# Nanobody mutations against a Brevundimonas MarR-family regulator

The target is a MarR-family DNA-binding transcriptional regulator from Brevundimonas.

Target sequence: MAYDATTGAAPRRSRRRNALLEALELFRAADPNVRLSTVLAFLYLCENEGFCISELAAASGMTLATASRASRSLIAPGAPGALAPALGLAELRPLGKVRALHLSPAGRDLRDRLDATIVQATTII

Starting nanobody, numbered sequentially like the target: QVQLVESGGGSVQAGGSLRLSCAASGYTFRTIYRGWFRQAPGKEREGVAALRMHIEIPYYADSVKGRFTVSLDNAKNTVYLQMNSLKPEDTALYYCAASSHGREPRLQPEDYDYWGQGTQVTVSA

Predicted starting complex, target first:
């Protein structure tokens, strides 16, 4: 059994790729000890660019404290409030009295790699 | 689950005013947007106004700007639509909707997760 790297046109006889595993490995490459809440916060951010931390909490069902910690783990190392190891996948930008989360260039790159992983998947789990 | 109940509909002459209410109950802490939509006979459901709840930013369809105002009573989990200078073309069944994701659904009905039963507004010439 052989794969065509561009299309997967070769016959698929068995479970070859686990899209969920591959996606989680991308996060683990960024931080071997990444918390599930940080992974979820990033994924919610990918769908909800521009929301504030309280909106992240609402959308995800996290407590405000958990959403805050996850957000601080996503921003750039050394940014005000960053929680090490800060992944540099998000940026905080002013939005009136609050700050809104946006994807950084690195965050956008990770989003695109995650999307490619899902689109090319032959198996989700 | 989130339950939405509209009230305040009725009949009024052109130039008159009505105030619609949308009371929310249930699992409301996860909702981010509350929207008002309307559907006239033979027409598609269209967005009228919306409120980004956590930062209280309103959005309006061009056809209602300056005449309609959306507001929030957070203590009652209730959003209002104040409709002034009503015109016959405002006649429709008015729906309240809520969204739990932070992606800016604004006035796009397909991006709303929860819907009320609707309240009729009739504006006579």
């Amino acid at each position: 059994m052989a794969y065509d790297a561009t299309t997967g046109a070769a016959p698929r006889r068995s479970r070859r790729r686990n899209a969920l595993l591959e996606a989680l490995e991308l996060f683990r490459a960024a931080d071997p000890n990444v918390r599930l809440s940080t992974v979820l916060a990033f994924l919610y951010l990918c769908e909800n660019e521009g929301f504030c931390i309280s909106e992240l909490a609402a959308a995800s069902g996290m407590t405000l404290a958990t959403a805050s910690r996850a957000s601080r783990s996503l921003i750039a190392p050394g940014a005000p409030g960053a929680l090490a190891p800060a992944l540099g996948l998000a940026e905080l930008r002013p939005l009136g009295k609050v700050r809104a989360l946006h994807l950084s260039p690195a965050g956008r790159d990770l989003r695109d790699r995650l999307d490619a992983t899902i689109v090319q998947a032959t198996t989700i789990i | 689950q989130v339950q939405l109940v509209e009230s305040g509909g009725g009949s009024v002459q052109a130039g008159g005013s009505l105030r619609l209410s949308c009371a929310a109950s249930g699992y409301t802490f996860r909702t981010i947007y509350r929207g008002w939509f309307r559907q006239a006979p033979g027409k598609e459901r269209e967005g009228v106004a919306a409120l980004r709840m956590h930062i209280e930013i309103p959005y309006y369809a061009d056809s209602v700007k300056g005449r309609f105002t959306v507001s929030l009573d957070n203590a009652k989990n209730t959003v209002y639509l104040q409709m002034n200078s009503l015109k016959p073309e405002d006649t429709a069944l008015y729906y309240c909707a809520a969204s739990s994701h932070g992606r800016e659904p604004r006035l796009q009905p397909e991006d709303y997760d929860y819907w009320g039963q609707g309240t009729q507004v009739t504006v006579s010439a």

All structures are computer models, and the effects on binding are predicted from them rather than measured.

## p.Arg30Val + p.Ile55Asn

Binder Arg30, in CDR1, hydrogen-bonds to the backbone of target Ala58 and Ala59 and lies against Ala58 and Gly61. Binder Ile55, in CDR2, rests on target Leu95. This candidate is annotated as probably a far worse binder than the starting design. No reliable pose emerges. Valine cannot donate side-chain hydrogen bonds and asparagine is a polar partner for leucine, but their effects cannot be separated.

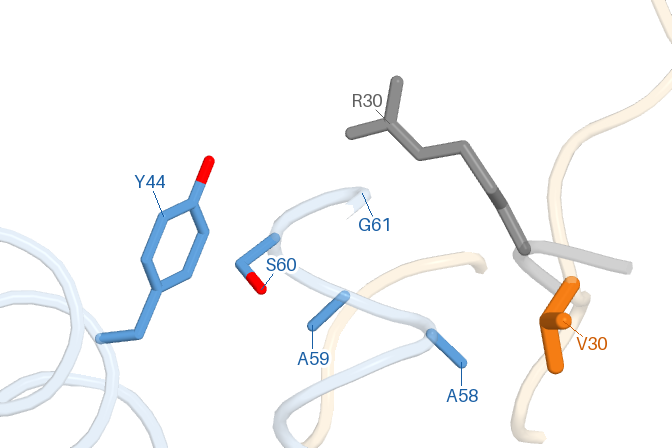
p.Arg30Val overlaid on the earlier pose, with the old side chain gray, the new one orange, and target residues including Ala58, Ala59 and Gly61 blue. Dashes in these pictures mark polar contacts in a single prediction; a bond that most other predictions lack is treated as absent in the text.

## p.Arg52Glu

Binder Arg52, in CDR2, forms a salt bridge with target Glu55 and a hydrogen bond to the Gly50 backbone. Binding is predicted to be much looser than for the running best, and the model finds no convincing placement. Glutamate would face a like charge and cannot donate to a backbone carbonyl, so both interactions are probably forfeited.

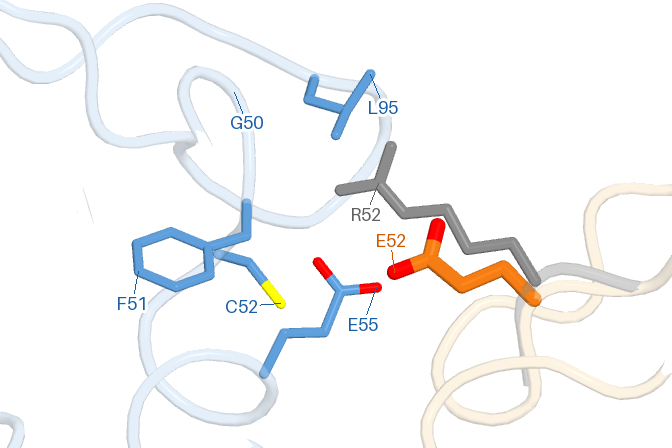
p.Arg52Glu overlaid on the earlier pose near target Gly50 and Glu55.

## p.Arg30Val + p.Ile32Tyr + p.Arg52His

Both arginines are replaced along with binder Ile32, a CDR1 residue lying against helical Glu55, Ala58 and Ala59 of the target. Predicted affinity falls sharply relative to the running best, with no dependable pose. Histidine is short and mostly uncharged, and tyrosine may crowd the helix, but no single mutation can be blamed.

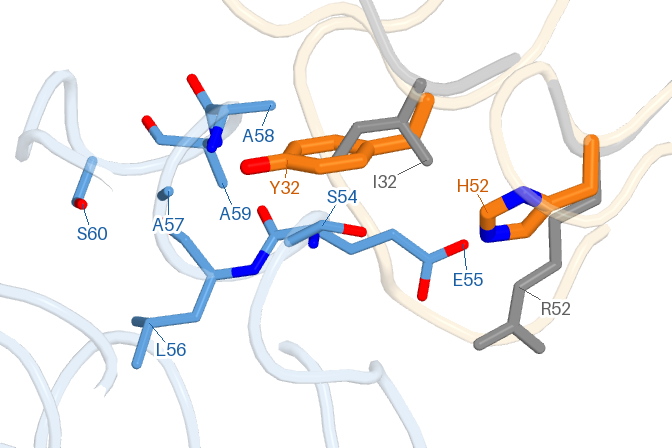
p.Ile32Tyr and p.Arg52His overlaid on the earlier pose near target Glu55, Ala58 and Ala59.

## p.Ile55Thr

Binder Ile55 makes a nonpolar contact with Leu95, on a target strand. The computed change in binding is a decrease. Threonine keeps the branched shape but is smaller and more polar. With no trustworthy pose to inspect, the cause remains unclear.

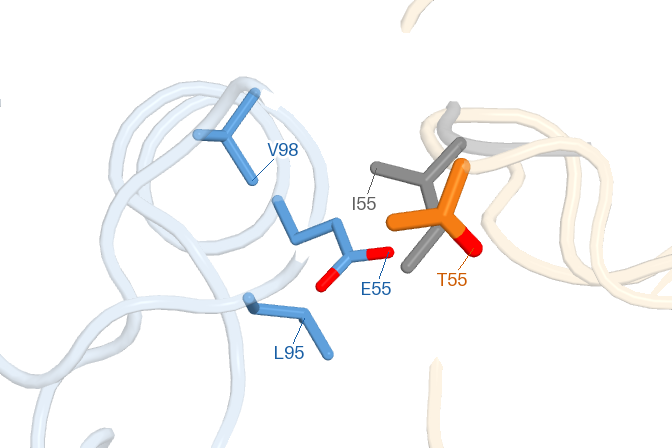
p.Ile55Thr beside target Leu95 and Val98.

## p.His54Arg

Binder His54, in CDR2, hydrogen-bonds to target Ser54 and nestles against Ser54 and Glu55. The predicted outcome is a loss of binding, and the placement becomes uncertain. Although arginine could pair with glutamate, this spot plausibly suits a compact ring with short hydrogen-bonding reach.

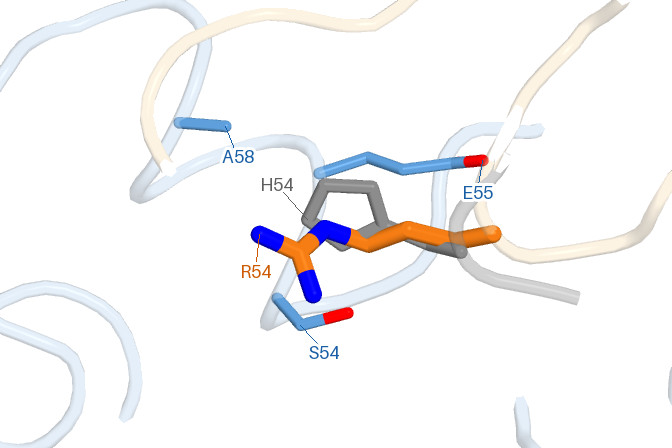
p.His54Arg beside target Ser54, Glu55 and Ala58.

## p.Met53Arg

Binder Met53 has no persistent contact with the target. The candidate is marked as probably a worse binder, and its pose is unresolved. Contacts do not explain this, though a new charge between Arg52 and His54 might disturb CDR2.

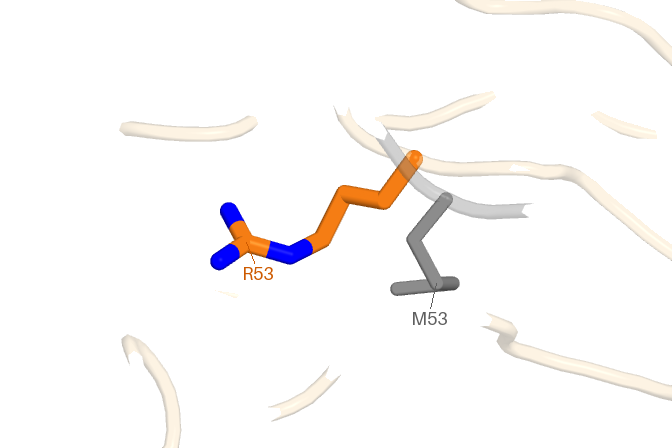
p.Met53Arg, with no target residue near enough to be drawn.

## p.Arg52Thr + p.Arg103Asn

Binder Arg52 engages target Gly50 and Glu55, while the backbone of Arg103, in CDR3, hydrogen-bonds to target Asn48. The modelled binding is far looser than that of the running best, with no settled pose. Asparagine could in principle keep a backbone bond, so the lost salt bridge is the likelier cause, though it is not isolated here.

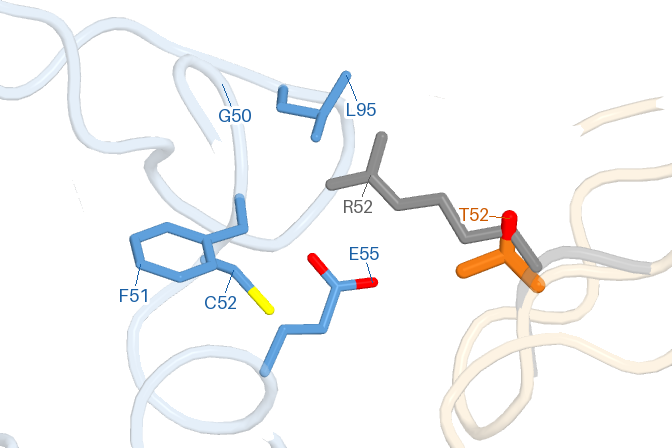
p.Arg52Thr overlaid on the earlier pose near target Gly50 and Glu55.

## p.Ile55Tyr

The binder isoleucine resting on target Leu95 becomes a large aromatic residue. Expected affinity drops steeply, and no credible pose is found. The ring may be too bulky for the space beside the target strand.

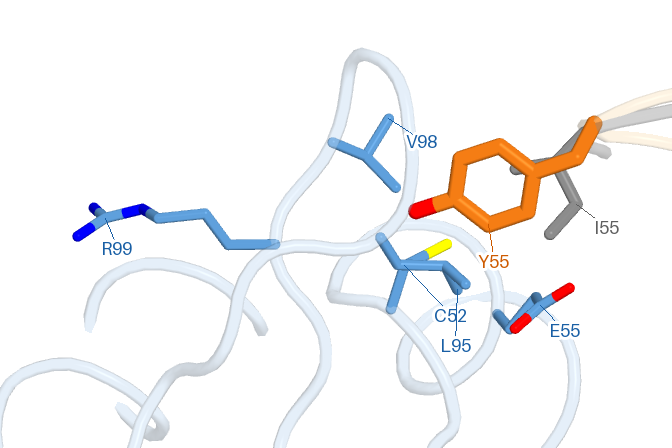
p.Ile55Tyr overlaid on the earlier pose near target Leu95, Val98 and Arg99.

## p.Arg30Tyr

Binder Arg30 reaches the backbone of target Ala58 and Ala59, at the end of a helix. The predicted effect on binding is a decrease, and the pose is in doubt. Exposed carbonyls at a helix end generally welcome a flexible, positive side chain, which tyrosine probably cannot imitate. The starting design remains the running best.

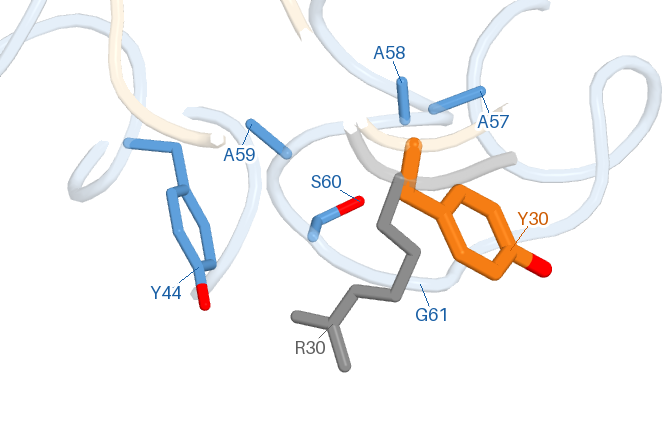
p.Arg30Tyr beside target Ala58, Ala59 and Gly61.

## p.Ser100Gln + p.His101Arg + p.Gly102Val

In the binder's CDR3, Ser100 grazes target Ala59, His101 grazes Asn48 and Ala59, and the Gly102 backbone hydrogen-bonds to Asn48. The predicted outcome is a gain in binding, and this candidate becomes the running best.

Gln100 adds a backbone hydrogen bond to target Asn48, which Arg101 only brushes. Val102 keeps its backbone bond and settles against Asn48, Gly50 and Phe51. Elsewhere, binder Arg30 shifts its packing from target Gly61 to Ala59, Ile32 leaves Ala59, and His54 stops packing against Ser54. Closer engagement of the Asn48 loop probably outweighs these losses, although credit belongs to the mutations jointly.

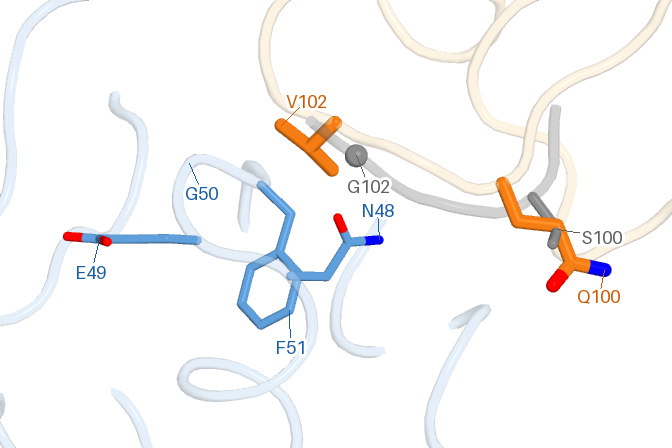
p.Gly102Val and p.Ser100Gln near target Asn48, Gly50 and Phe51, with the old binder overlaid on the new pose.

## p.Phe29Lys

Binder Phe29, in CDR1, leans on target Ala58. The candidate is annotated as probably a better binder and is carried forward. Lys29 makes only glancing contact with Ala58, while binder His54 regains its packing against target Ser54. Removing the ring may let the loops seat better, but the local contacts do not account for the gain.

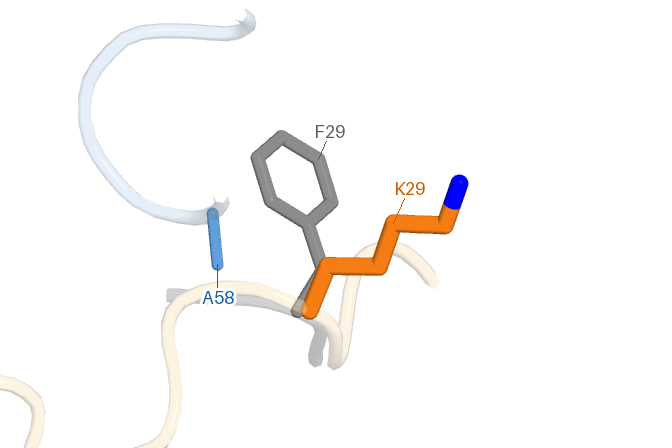
p.Phe29Lys beside target Ala58.

## p.Arg52Ile

Binder Arg52 still bonds to target Gly50 and Glu55. Binding is expected to be much looser than for the running best, and no stable placement results. Isoleucine offers neither charge nor a side-chain donor, which suggests that nonpolar bulk cannot replace these polar links.

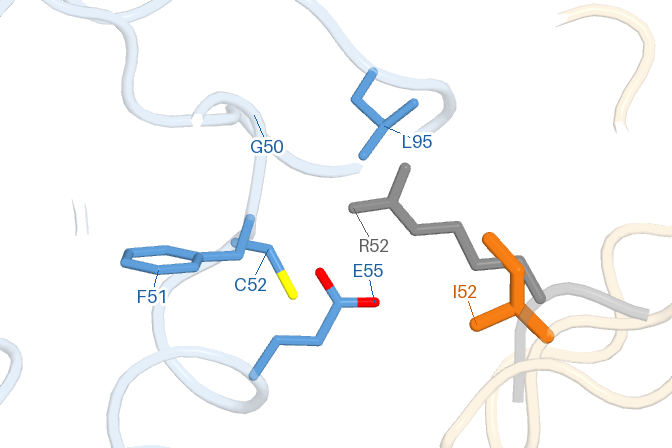
p.Arg52Ile overlaid on the earlier pose near target Gly50, Glu55 and Leu95.

## p.Arg30Phe + p.Arg52Lys + p.Gln100Asn

Binder Arg30 now lies against target Ala59 and bonds to its backbone, Arg52 holds Gly50 and Glu55, and the Gln100 backbone bonds to Asn48. Computed affinity is greatly decreased, without a reliable pose. Lysine keeps the charge but may not span both partners as arginine's broad guanidinium group does. The accompanying mutations, especially the ring at position 30, could also be responsible.

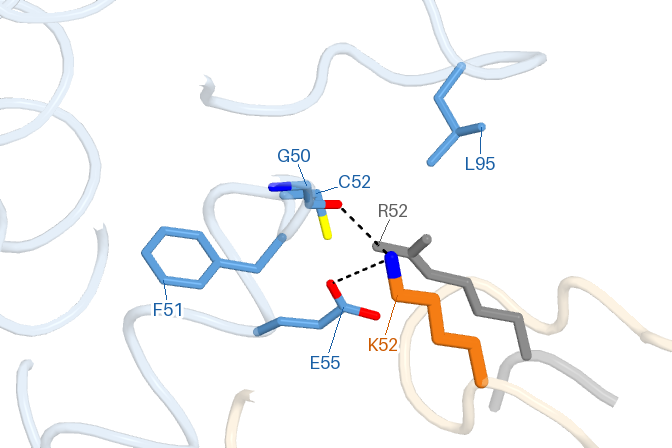
p.Arg52Lys beside target Gly50, Cys52 and Glu55.

## p.Ile55Thr + p.Pro105Ser

In the running best, binder Ile55 touches target Leu95 and Val98, while Pro105, in CDR3, has no lasting target contact. The computed change in binding is an increase, and both mutations are kept.

Thr55 retains Leu95 but gives up Val98, and binder Arg52 and Ile57 now also press on Leu95. Ser105 makes no steady contact. A smaller residue may let CDR2 close around the leucine. However, p.Ile55Thr alone was unfavorable in the starting design, so the gain appears to depend on Ser105, the intervening mutations, or both.

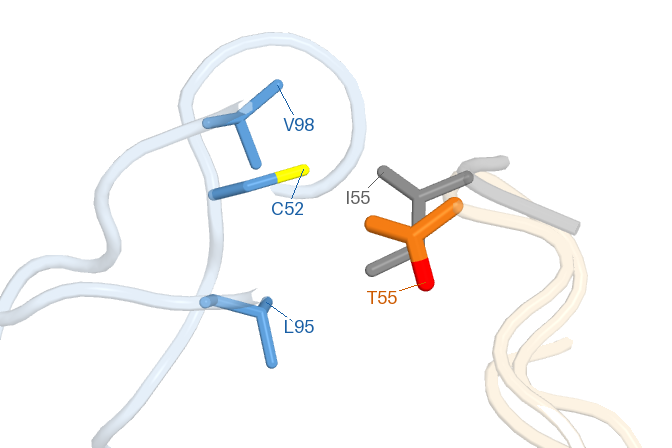
p.Ile55Thr beside target Cys52, Leu95 and Val98.

## p.His54Phe + p.Thr55Met + p.Arg101Glu

Binder His54 bonds to target Ser54 and lies against it and Glu55, Thr55 touches Leu95, and Arg101 skims Asn48. The predicted outcome is a large loss of binding, with no convincing pose. Phenylalanine lacks histidine's hydrogen-bonding atoms, methionine adds length, and glutamate brings negative charge toward a loop containing target Glu49. Any of these could contribute.

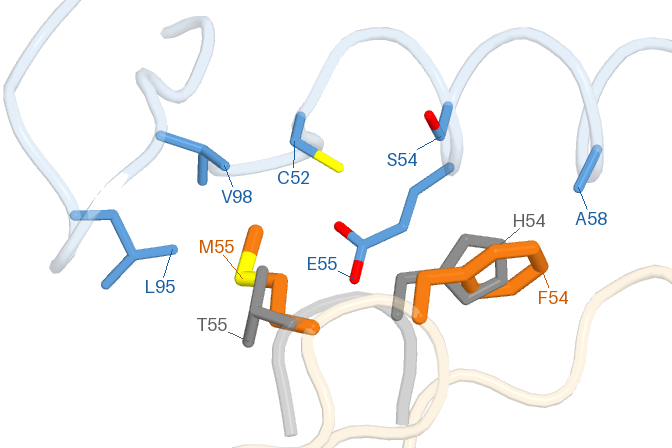
p.His54Phe and p.Thr55Met beside target Ser54, Glu55 and Leu95.

## p.Val102Ala + p.Arg106Pro

Binder Val102 bonds through its backbone to target Asn48 and covers the loop from Asn48 to Phe51. Binder Arg106 has no consistent target contact. The candidate is marked as probably a better binder and becomes the running best.

Ala102 keeps the hydrogen bond and the packing against target Gly50 and Phe51, and binder Lys29 now rests on Ala58. Pro106 forms no steady contact. A methyl group seems sufficient at position 102, and proline may stiffen CDR3, but neither mutation is tested alone.

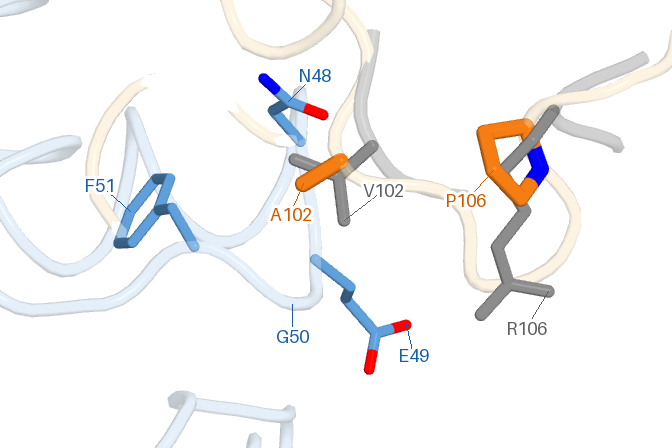
p.Val102Ala and p.Arg106Pro, shown with target Asn48, Glu49, Gly50 and Phe51.

## p.Arg30Lys

Binder Arg30 lies against target Ala59 and hydrogen-bonds to its backbone. Predicted binding is about on par with the running best, which keeps its arginine. Lys30 preserves the packing without the hydrogen bond, suggesting that a long, flexible, positive side chain matters more than that particular bond.

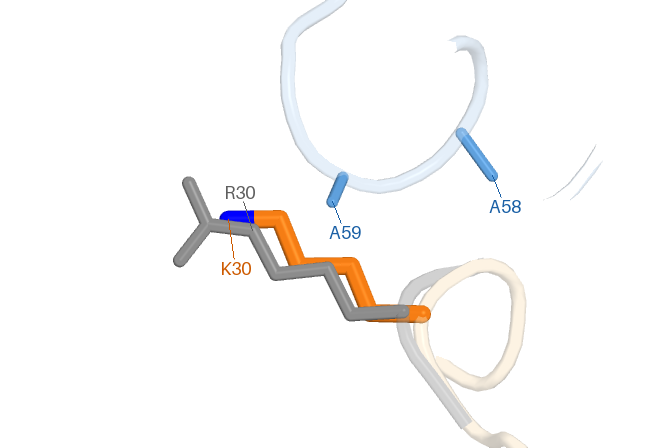
p.Arg30Lys beside target Ala58 and Ala59.

## p.Tyr27Phe + p.Arg52Asn

Binder Tyr27, in CDR1, lightly touches target Ala58, while Arg52 engages Gly50, Glu55 and Leu95. Modelled affinity falls far below that of the running best, and no dependable pose remains. Removing a peripheral hydroxyl seems the milder change, so the short, neutral Asn52 is the likelier cause, in keeping with the other replacements there.

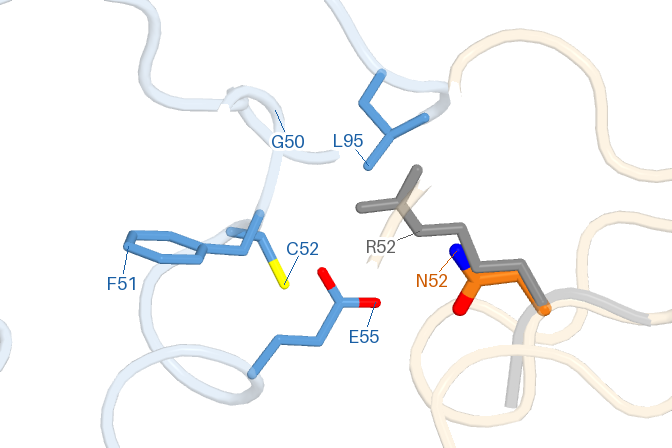
p.Arg52Asn overlaid on the earlier pose near target Gly50, Glu55 and Leu95.

## Final design

The overall best carries p.Phe29Lys + p.Ile55Thr + p.Ser100Gln + p.His101Arg + p.Gly102Ala + p.Pro105Ser + p.Arg106Pro. It is predicted to bind far better than the starting design, and its interface is modelled with confidence.

Final sequence: QVQLVESGGGSVQAGGSLRLSCAASGYTKRTIYRGWFRQAPGKEREGVAALRMHTEIPYYADSVKGRFTVSLDNAKNTVYLQMNSLKPEDTALYYCAASQRARESPLQPEDYDYWGQGTQVTVSA

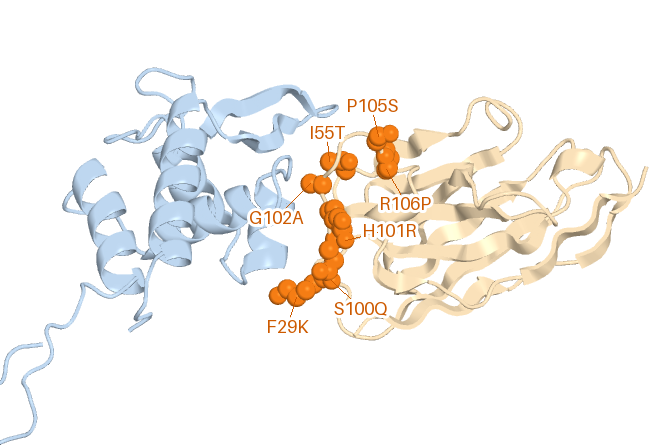
The whole final complex, with the target pale blue, the binder pale orange, and side chains that differ from the start as orange spheres.

## What the target wants from a binder

The predictions most strongly favor arginine at binder position 52, where it pairs with target Glu55, bonds to the Gly50 backbone and lies against Leu95. Nearby, they favor His54 for its hydrogen bond to target Ser54, with binder Ile32 against Glu55 and Ile57 against Leu95. Binder position 55 suits a modest, branched side chain, with threonine favored only in the later setting.

At the target's helix end, the models prefer long, positive side chains: binder Lys29 at Ala58, and arginine or lysine at position 30 against Ala59. The target's Asn48 loop is held by backbone hydrogen bonds from binder Gln100 and Ala102, with the small alanine side chain against Gly50 and Phe51.

The predictions argue against replacing binder Arg52, since every candidate that does so fares far worse. They also disfavor tyrosine at binder position 30 or 55 and arginine at 53 or 54.